Mutations in a minibinder against a bacterial C_GCAxxG_C_C family protein

The target, a bacterial C_GCAxxG_C_C family protein: MGRRQEVCGAITGGILVIGARYGSGGDGNRTATETTYARTNTLMDRFAEQHGSVICRQLLQGCNLTIADGQRHFMENDYMNRICVPCVRSVATILDDLIRQG

The starting minibinder: DHSSKKEQVESLLEALDELEAVVERNFDEEEKKEFYIAMMERLVEHADVLGGEEAEKELESKVDAAEDKDLSADELKEIFNEMKDILREHA

Here is the predicted structure of the unmutated complex.
Amino acid sequence: MGRRQEVCGAITGGILVIGARYGSGGDGNRTATETTYARTNTLMDRFAEQHGSVICRQLLQGCNLTIADGQRHFMENDYMNRICVPCVRSVATILDDLIRQG
Amino acid sequence: DHSSKKEQVESLLEALDELEAVVERNFDEEEKKEFYIAMMERLVEHADVLGGEEAEKELESKVDAAEDKDLSADELKEIFNEMKDILREHA
């Protein structure tokens, strides 16, 4: 299983929180592993449905933040407000829904 | 340009506050600690874009000072708030 690009910071944070809640106990946490797996998969699926990807480079329409030209393009096109902020809000909404549905 | 970057950074930080509210409402002490650690790491990872090289150095210093300590979720939250303020100052 190969990792391609980093997941956007907001998605990674949400996944880590879910993982910590349900993946921390070995045999002592009897239901945590299956619940964590289901919630992580659902979060990733719903996010990809809404935004088209979970890969940061693809979400930023190919913008490469590791070089100056990419950072300039990011700022000039207001990708923070057009892409990053909606992504963070989507993670918050999806996570909240998953927790309520149990 | 400077005011545009400043507005972009503030919008991101406000969105992170929304995510934090979900976490604070629903998760226990250990889960909150993991959340704040993850968010602090993400802010450092993107600090150059958000606030420039000086902001990156300051954020790295905050994370380094917290590393290897058994901090409470409230203590980590305070450090996270300080890091957001640093970004606001440099944006």
């Amino acid at each position: 299983m190969g990792r391609r690009q980093e997941v956007c910071g907001a998605i990674t944070g949400g996944i880590l929180v879910i993982g910590a809640r349900y993946g921390s106990g070995g045999d002592g946490n009897r239901t945590a592993t299956e619940t964590t797996y289901a919630r992580t998969n659902t979060l990733m699926d719903r996010f990809a449905e809404q935004h088209g990807s979970v890969i940061c480079r693809q979400l930023l329409q190919g913008c490469n933040l590791t070089i100056a030209d990419g950072q300039r393009h990011f700022m000039e096109n207001d990708y923070m407000n057009r892409i990053c902020v909606p992504c963070v809000r989507s993670v918050a909404t999806i996570l909240d829904d998953l927790i309520r549905q149990g | 340009d400077h005011s545009s970057k400043k507005e972009q950074v503030e919008s991101l930080l406000e969105a992170l506050d929304e995510l934090e509210a979900v976490v604070e409402r629903n998760f226990d002490e250990e889960e909150k600690k993991e959340f704040y650690i993850a968010m602090m790491e993400r802010l450092v990872e993107h600090a150059d874009v958000l606030g420039g090289e000086e902001a990156e150095k300051e954020l790295e210093s905050k994370v380094d000072a917290a590393e290897d300590k058994d901090l409470s979720a409230d203590e980590l939250k305070e450090i996270f708030n300080e890091m957001k303020d640093i970004l606001r100052e440099h944006a």

All structures and binding effects described here were computed, not measured.

Step 1. Ala15→Gly with Phe27→Leu ranked far worse than the starting design, and no reliable complex was predicted. Ala15, in the binder's first helix, had rested on the target's Val85 and Val88, while Phe27, in the following loop, had covered target Val17, Arg21 and Ile99. Both mutations removed nonpolar surface, and glycine also tends to loosen a helix, so either could have been responsible.

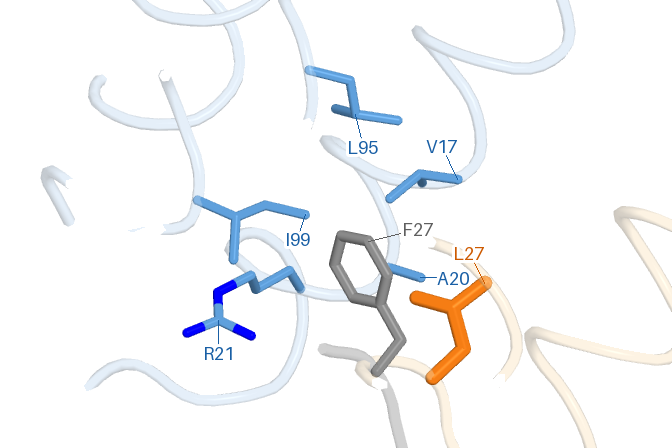
Phe27→Leu near target Val17, Arg21 and Ile99, with the old side chain gray, the new one orange and target residues blue. The close-ups each come from a single predicted structure, whose polar contacts are dashed; only those that persist from model to model count as bonds in the text.

Step 2. Lys5→Val, Glu18→Leu and Asn26→Gln, all in the first helix, were predicted to be very harmful together. The original residues had touched the target's Met75, Arg89 and Ile99, respectively. Leucine gave up a charge that complemented Arg89, but with the binder's placement now uncertain, no single cause could be identified.

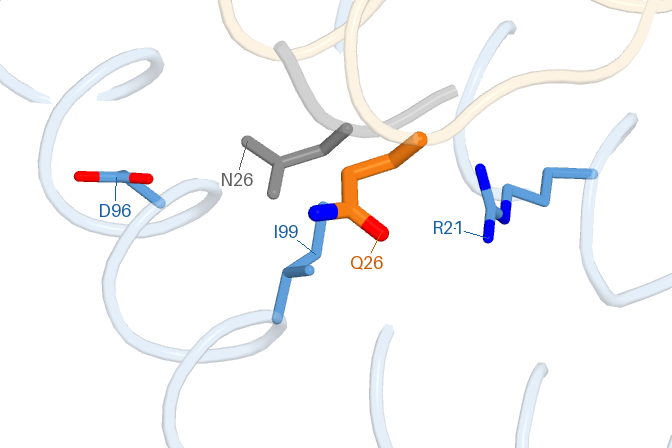
Asn26→Gln beside target Arg21, Asp96 and Ile99.

Step 3. For Arg25→Asn with Asn26→Met, the predicted effect was strongly negative, again leaving no dependable binding geometry. At the end of the first helix, Arg25 had formed a salt bridge with target Asp96, and Asn26 had leaned on target Ile99. A short, neutral asparagine cannot replace that ion pair, although the methionine may also have contributed.

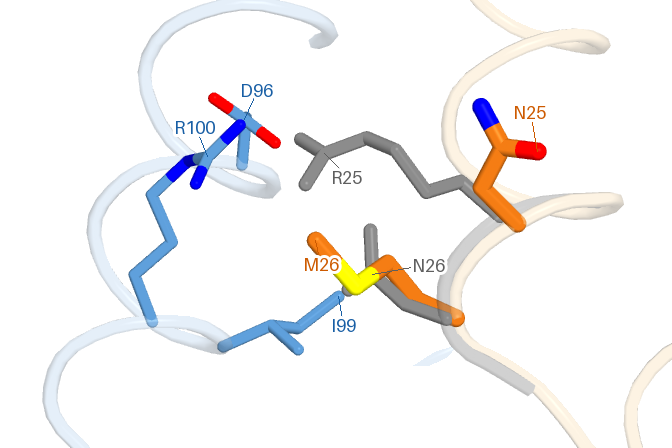
Arg25→Asn and Asn26→Met near target Asp96, Ile99 and Arg100.

Step 4. Ser11→Asp, Leu19→Met and Arg42→Ser were computed to be highly unfavorable, and the complex could not be modelled convincingly. Ser11 had hydrogen-bonded to target Asn81, Leu19 had met target Ala92, and Arg42, in the second helix, had lain against target Thr12. Their separate effects could not be untangled, and the starting design remained the parent sequence.

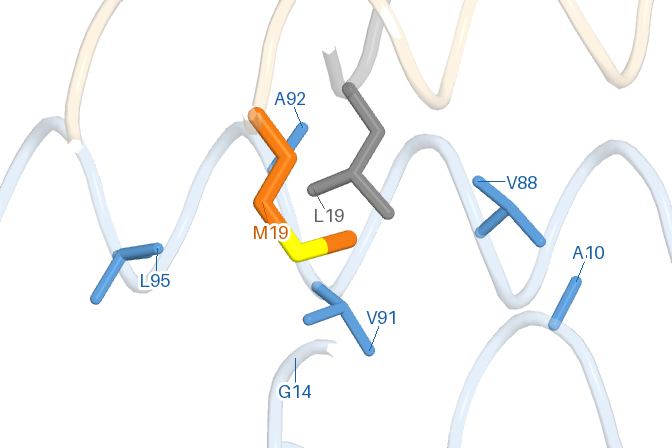
Leu19→Met among target Val88, Val91, Ala92 and Leu95.

Step 5. His2→Leu with Arg42→Glu ranked better, and both mutations were carried forward. Position 2 had no lasting target contact before or after. Glu42 only grazed target Ala10, where arginine had reached Thr12. Elsewhere, binder Leu19 gained target Val91, while binder Gln8 lost its hydrogen bond to the target's Met75 backbone and its contact with Asp78. These shifts did not clearly explain the gain.

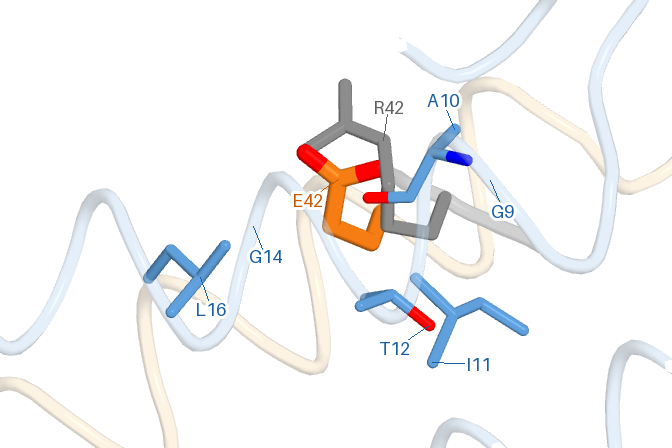
Arg42→Glu near target Gly9, Ala10 and Thr12.

Step 6. The pair Lys5→Phe and Leu12→Phe ranked far worse than the new parent sequence. Phe5 kept target Met75 and added Met80, while Phe12 extended from Met80 to Cys84 and Val88. However, binder Leu19 lost target Val91, and binder Arg25 came near the like-charged target Arg100. Two rings crowding around Met80 may have displaced the first helix, despite their broader contacts.

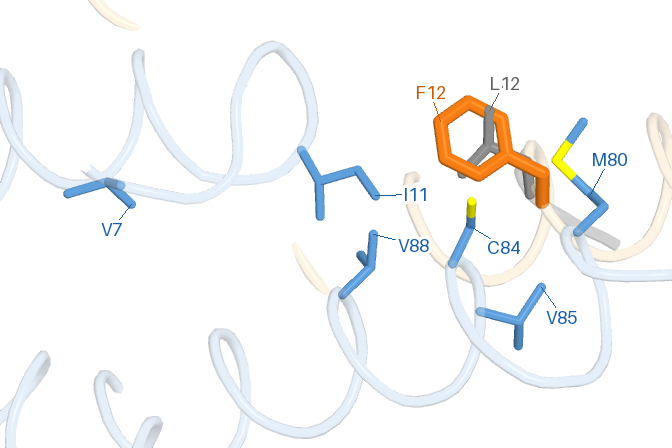
Leu12→Phe beside target Met80, Cys84 and Val88.

Step 7. Lys5→Ile, Leu19→Met and Phe27→Val were predicted to be harmless but no improvement, so the parent sequence stayed. Ile5 still touched target Met75. Met19 retained target Val91 and Ala92 and also reached Ala10 and Gly13. Val27 met target Val17, whereas phenylalanine in this parent had met Ile99. These nonpolar sites apparently allowed some variation, though gains and losses could have cancelled.

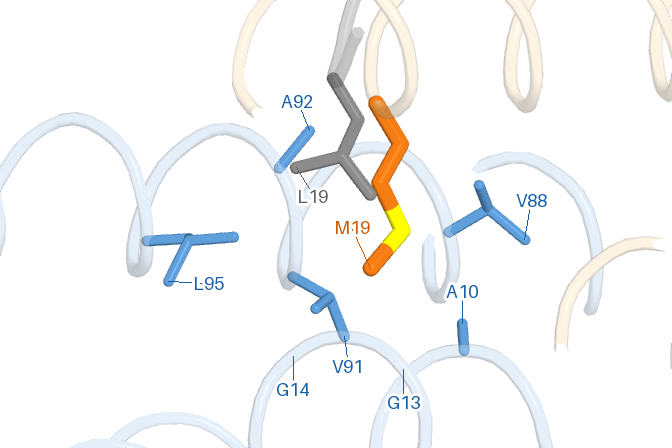
Leu19→Met among target Ala10, Gly13, Val91 and Ala92.

Step 8. The predicted effect of Glu18→Leu with Glu31→Arg was sharply negative, with no trustworthy docked arrangement. Glu18 had been salt-bridged to target Arg89, and Glu31, in the second helix, had touched target Tyr22. Leu18 had also featured in step 2, which cast suspicion on losing that acid. Reversing the charge at position 31, near target Arg21, was another plausible cause.

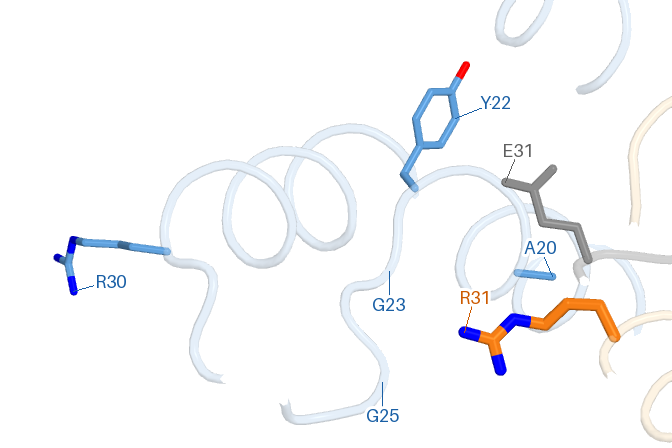
Glu31→Arg near target Ala20, Tyr22 and Arg30.

Step 9. Leu12→Phe alone was computed to be favorable and entered the parent sequence. Like leucine, the ring lay against target Met80, while binder Val23 and Phe35 gained contact with target Val17. Aromatic rings pair well with methionine, and this one may have seated the binder better. The setback in step 6 therefore pointed to Phe5, alone or combined with Phe12.

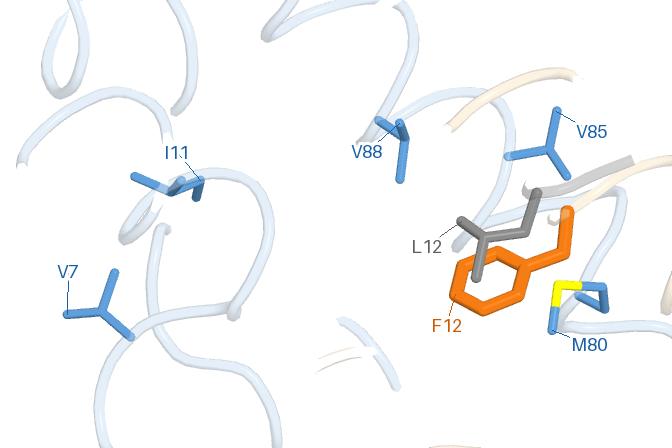
Leu12→Phe near target Met80, Val85 and Val88.

Step 10. Gln8→Arg with Asn26→His ranked about level with the parent sequence and was not kept. Arg8 preserved glutamine's contacts with target Met75 and Met80, adding a hydrogen bond to the Met75 backbone and a salt bridge with Asp78. His26 stayed on target Ile99 but exchanged a backbone hydrogen bond with Arg21 for a hydrogen bond to Asp96. Binder Val23 and Phe35 left target Val17, perhaps offsetting the new polar bonds.

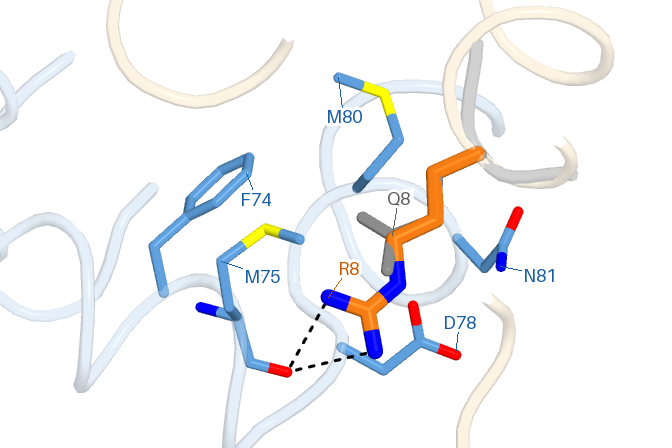
Gln8→Arg beside target Met75, Asp78 and Met80.

Step 11. Ser3→His and Gln8→Phe were predicted to be severely harmful, leaving the binder without a well-defined position. Ser3, in the opening loop, had hydrogen-bonded to target Asn81, and Gln8 had lain against target Met75 and Met80. Phenylalanine cannot offer the polar bonds that glutamine or arginine could make here, but the bulkier histidine might equally have interfered.

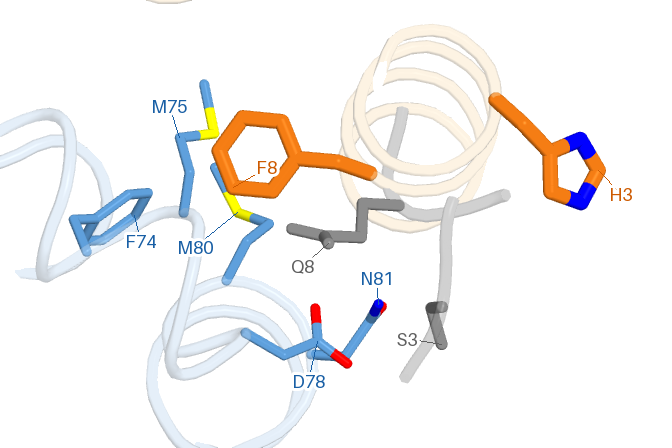
Ser3→His and Gln8→Phe near target Met75, Asp78, Met80 and Asn81.

Step 12. Asp48→Leu was computed to be neutral and was not adopted. This second-helix aspartate had hydrogen-bonded to target Gln71, whereas leucine simply rested against Gln71 and Thr66. The hydrogen bond thus seemed replaceable by nonpolar contact.

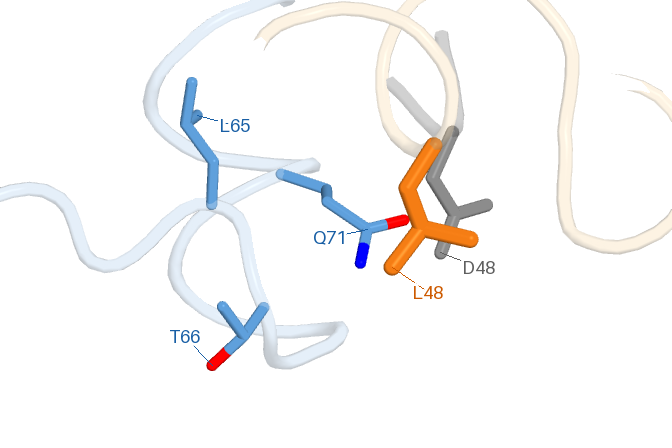
Asp48→Leu beside target Leu65, Thr66 and Gln71.

Step 13. Leu2→Phe, Leu19→Arg and Val23→Trp together ranked far worse. Phe2 lost leucine's faint contact with the target. Arg19 kept target Val88 and Ala92 but lost Val91, while Trp23 spread from Val17 onto Val91, Ala92 and Leu95. Binder Glu14 lost its salt bridge to target Arg89, and binder Leu16 came away from target Val88. A charge and a large ring in this nonpolar patch probably disturbed the first helix.

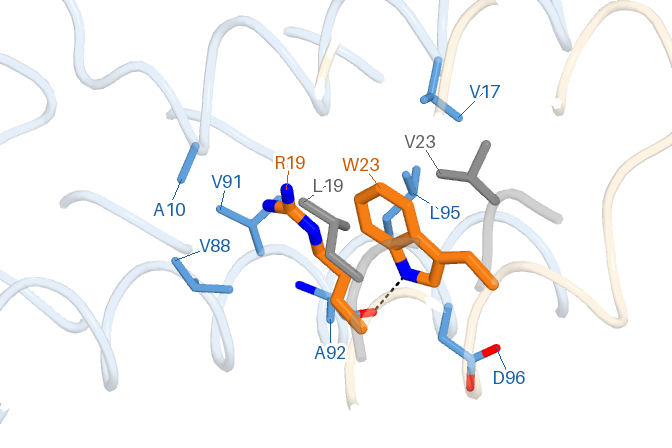
Leu19→Arg and Val23→Trp near target Val17, Val88, Val91, Ala92 and Leu95.

Step 14. Asn26→Trp, Phe27→Glu and Val49→Phe had a strongly negative predicted effect. Trp26 touched target Val17, Arg21 and Ile99 but lacked the backbone hydrogen bond to Arg21. Glu27 abandoned all of phenylalanine's partners: target Val17, Arg21, Leu95 and Ile99. Phe49 met the same target residues as valine: Leu65, Gln71, Phe74 and Met75. Losing the nonpolar residue at position 27 was a likely cause, though it was not isolated.

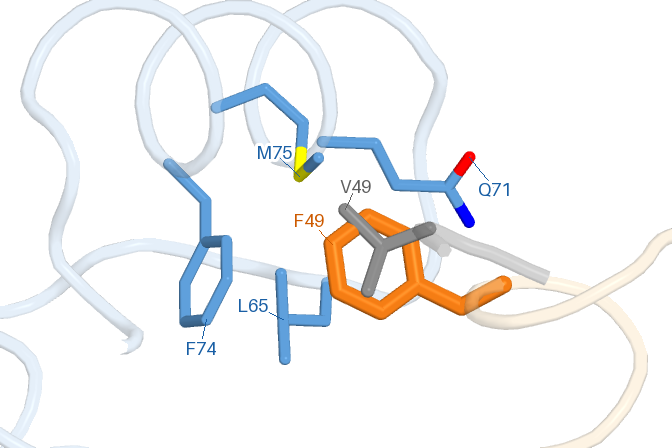
Val49→Phe among target Leu65, Gln71, Phe74 and Met75.

Step 15. Ser3→Pro, Gln8→Arg and His46→Tyr were predicted to be helpful, and all joined the parent sequence. Pro3 traded serine's hydrogen bond to target Asn81 for contact with Asp78. Arg8 again bonded to the target's Met75 backbone and paired with Asp78. In the second helix, histidine had touched only target Met80, whereas Tyr46 also reached Leu65, Phe74 and Cys84. Fuller coverage of this hydrophobic patch plausibly helped, but the credit belonged to the set.

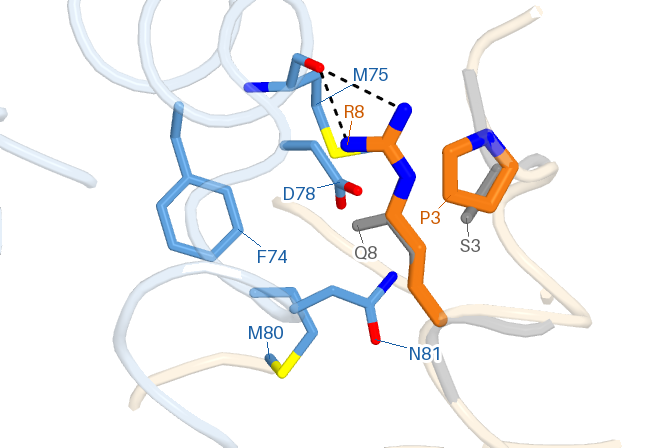
Ser3→Pro and Gln8→Arg near target Met75, Asp78, Met80 and Asn81.

Step 16. Glu41→Gln with Glu56→Gln left the ranking essentially unchanged, and neither was retained. These positions, in the second and third helices, made no persistent target contact before or after. Binder Glu42 lost a hydrogen bond to the target's Ala10 backbone, with little apparent cost.

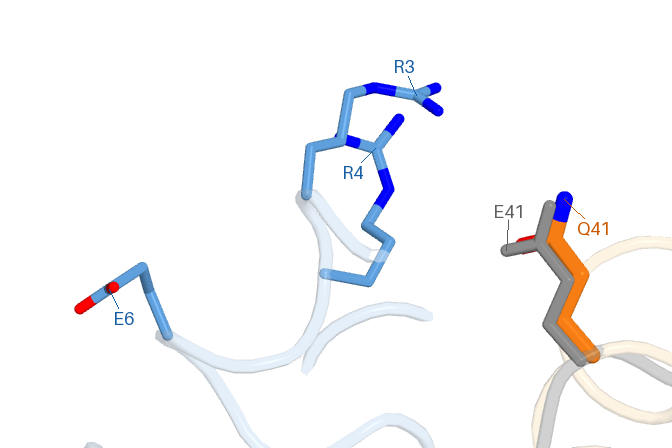
Glu41→Gln near target Arg3, Arg4 and Glu6.

The best design came from step 15 and carried His2→Leu, Ser3→Pro, Gln8→Arg, Leu12→Phe, Arg42→Glu and His46→Tyr. It ranked far better than the start, with a confidently predicted interface.

Its sequence: DLPSKKERVESFLEALDELEAVVERNFDEEEKKEFYIAMMEELVEYADVLGGEEAEKELESKVDAAEDKDLSADELKEIFNEMKDILREHA

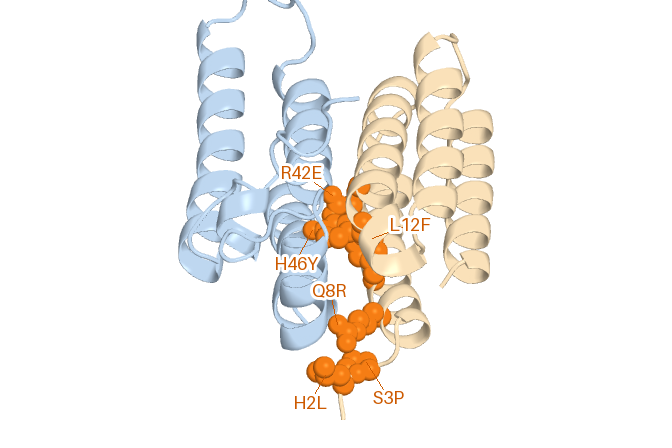
The whole final complex, with the target pale blue, the binder pale orange and side chains that differ from the start as orange spheres.

Overall, the predictions favored a binder with a nonpolar face along its first two helices. Around target Met80 and Phe74, that meant aromatic residues at binder positions 12 and 46, with Val49 alongside. Small or medium nonpolar residues at binder positions 15, 19 and 23 suited target Val85, Val88, Val91, Ala92 and Val17, and a hydrophobic residue at position 27 suited the patch around target Val17 and Ile99.

The favored polar pairings placed binder Arg8 at target Asp78, Glu18 at Arg89, Arg25 at Asp96 and Ser11 at Asn81, with binder Glu42 against the backbone of target Gly9 and Ala10. Most of these preferences came from combined mutations, so they remained inferences. With that caveat, the predictions argued against removing the charges at positions 18 and 25, placing charges at 19 or 27, and adding large rings at 5, 8 or 23, even when those rings touched more of the target.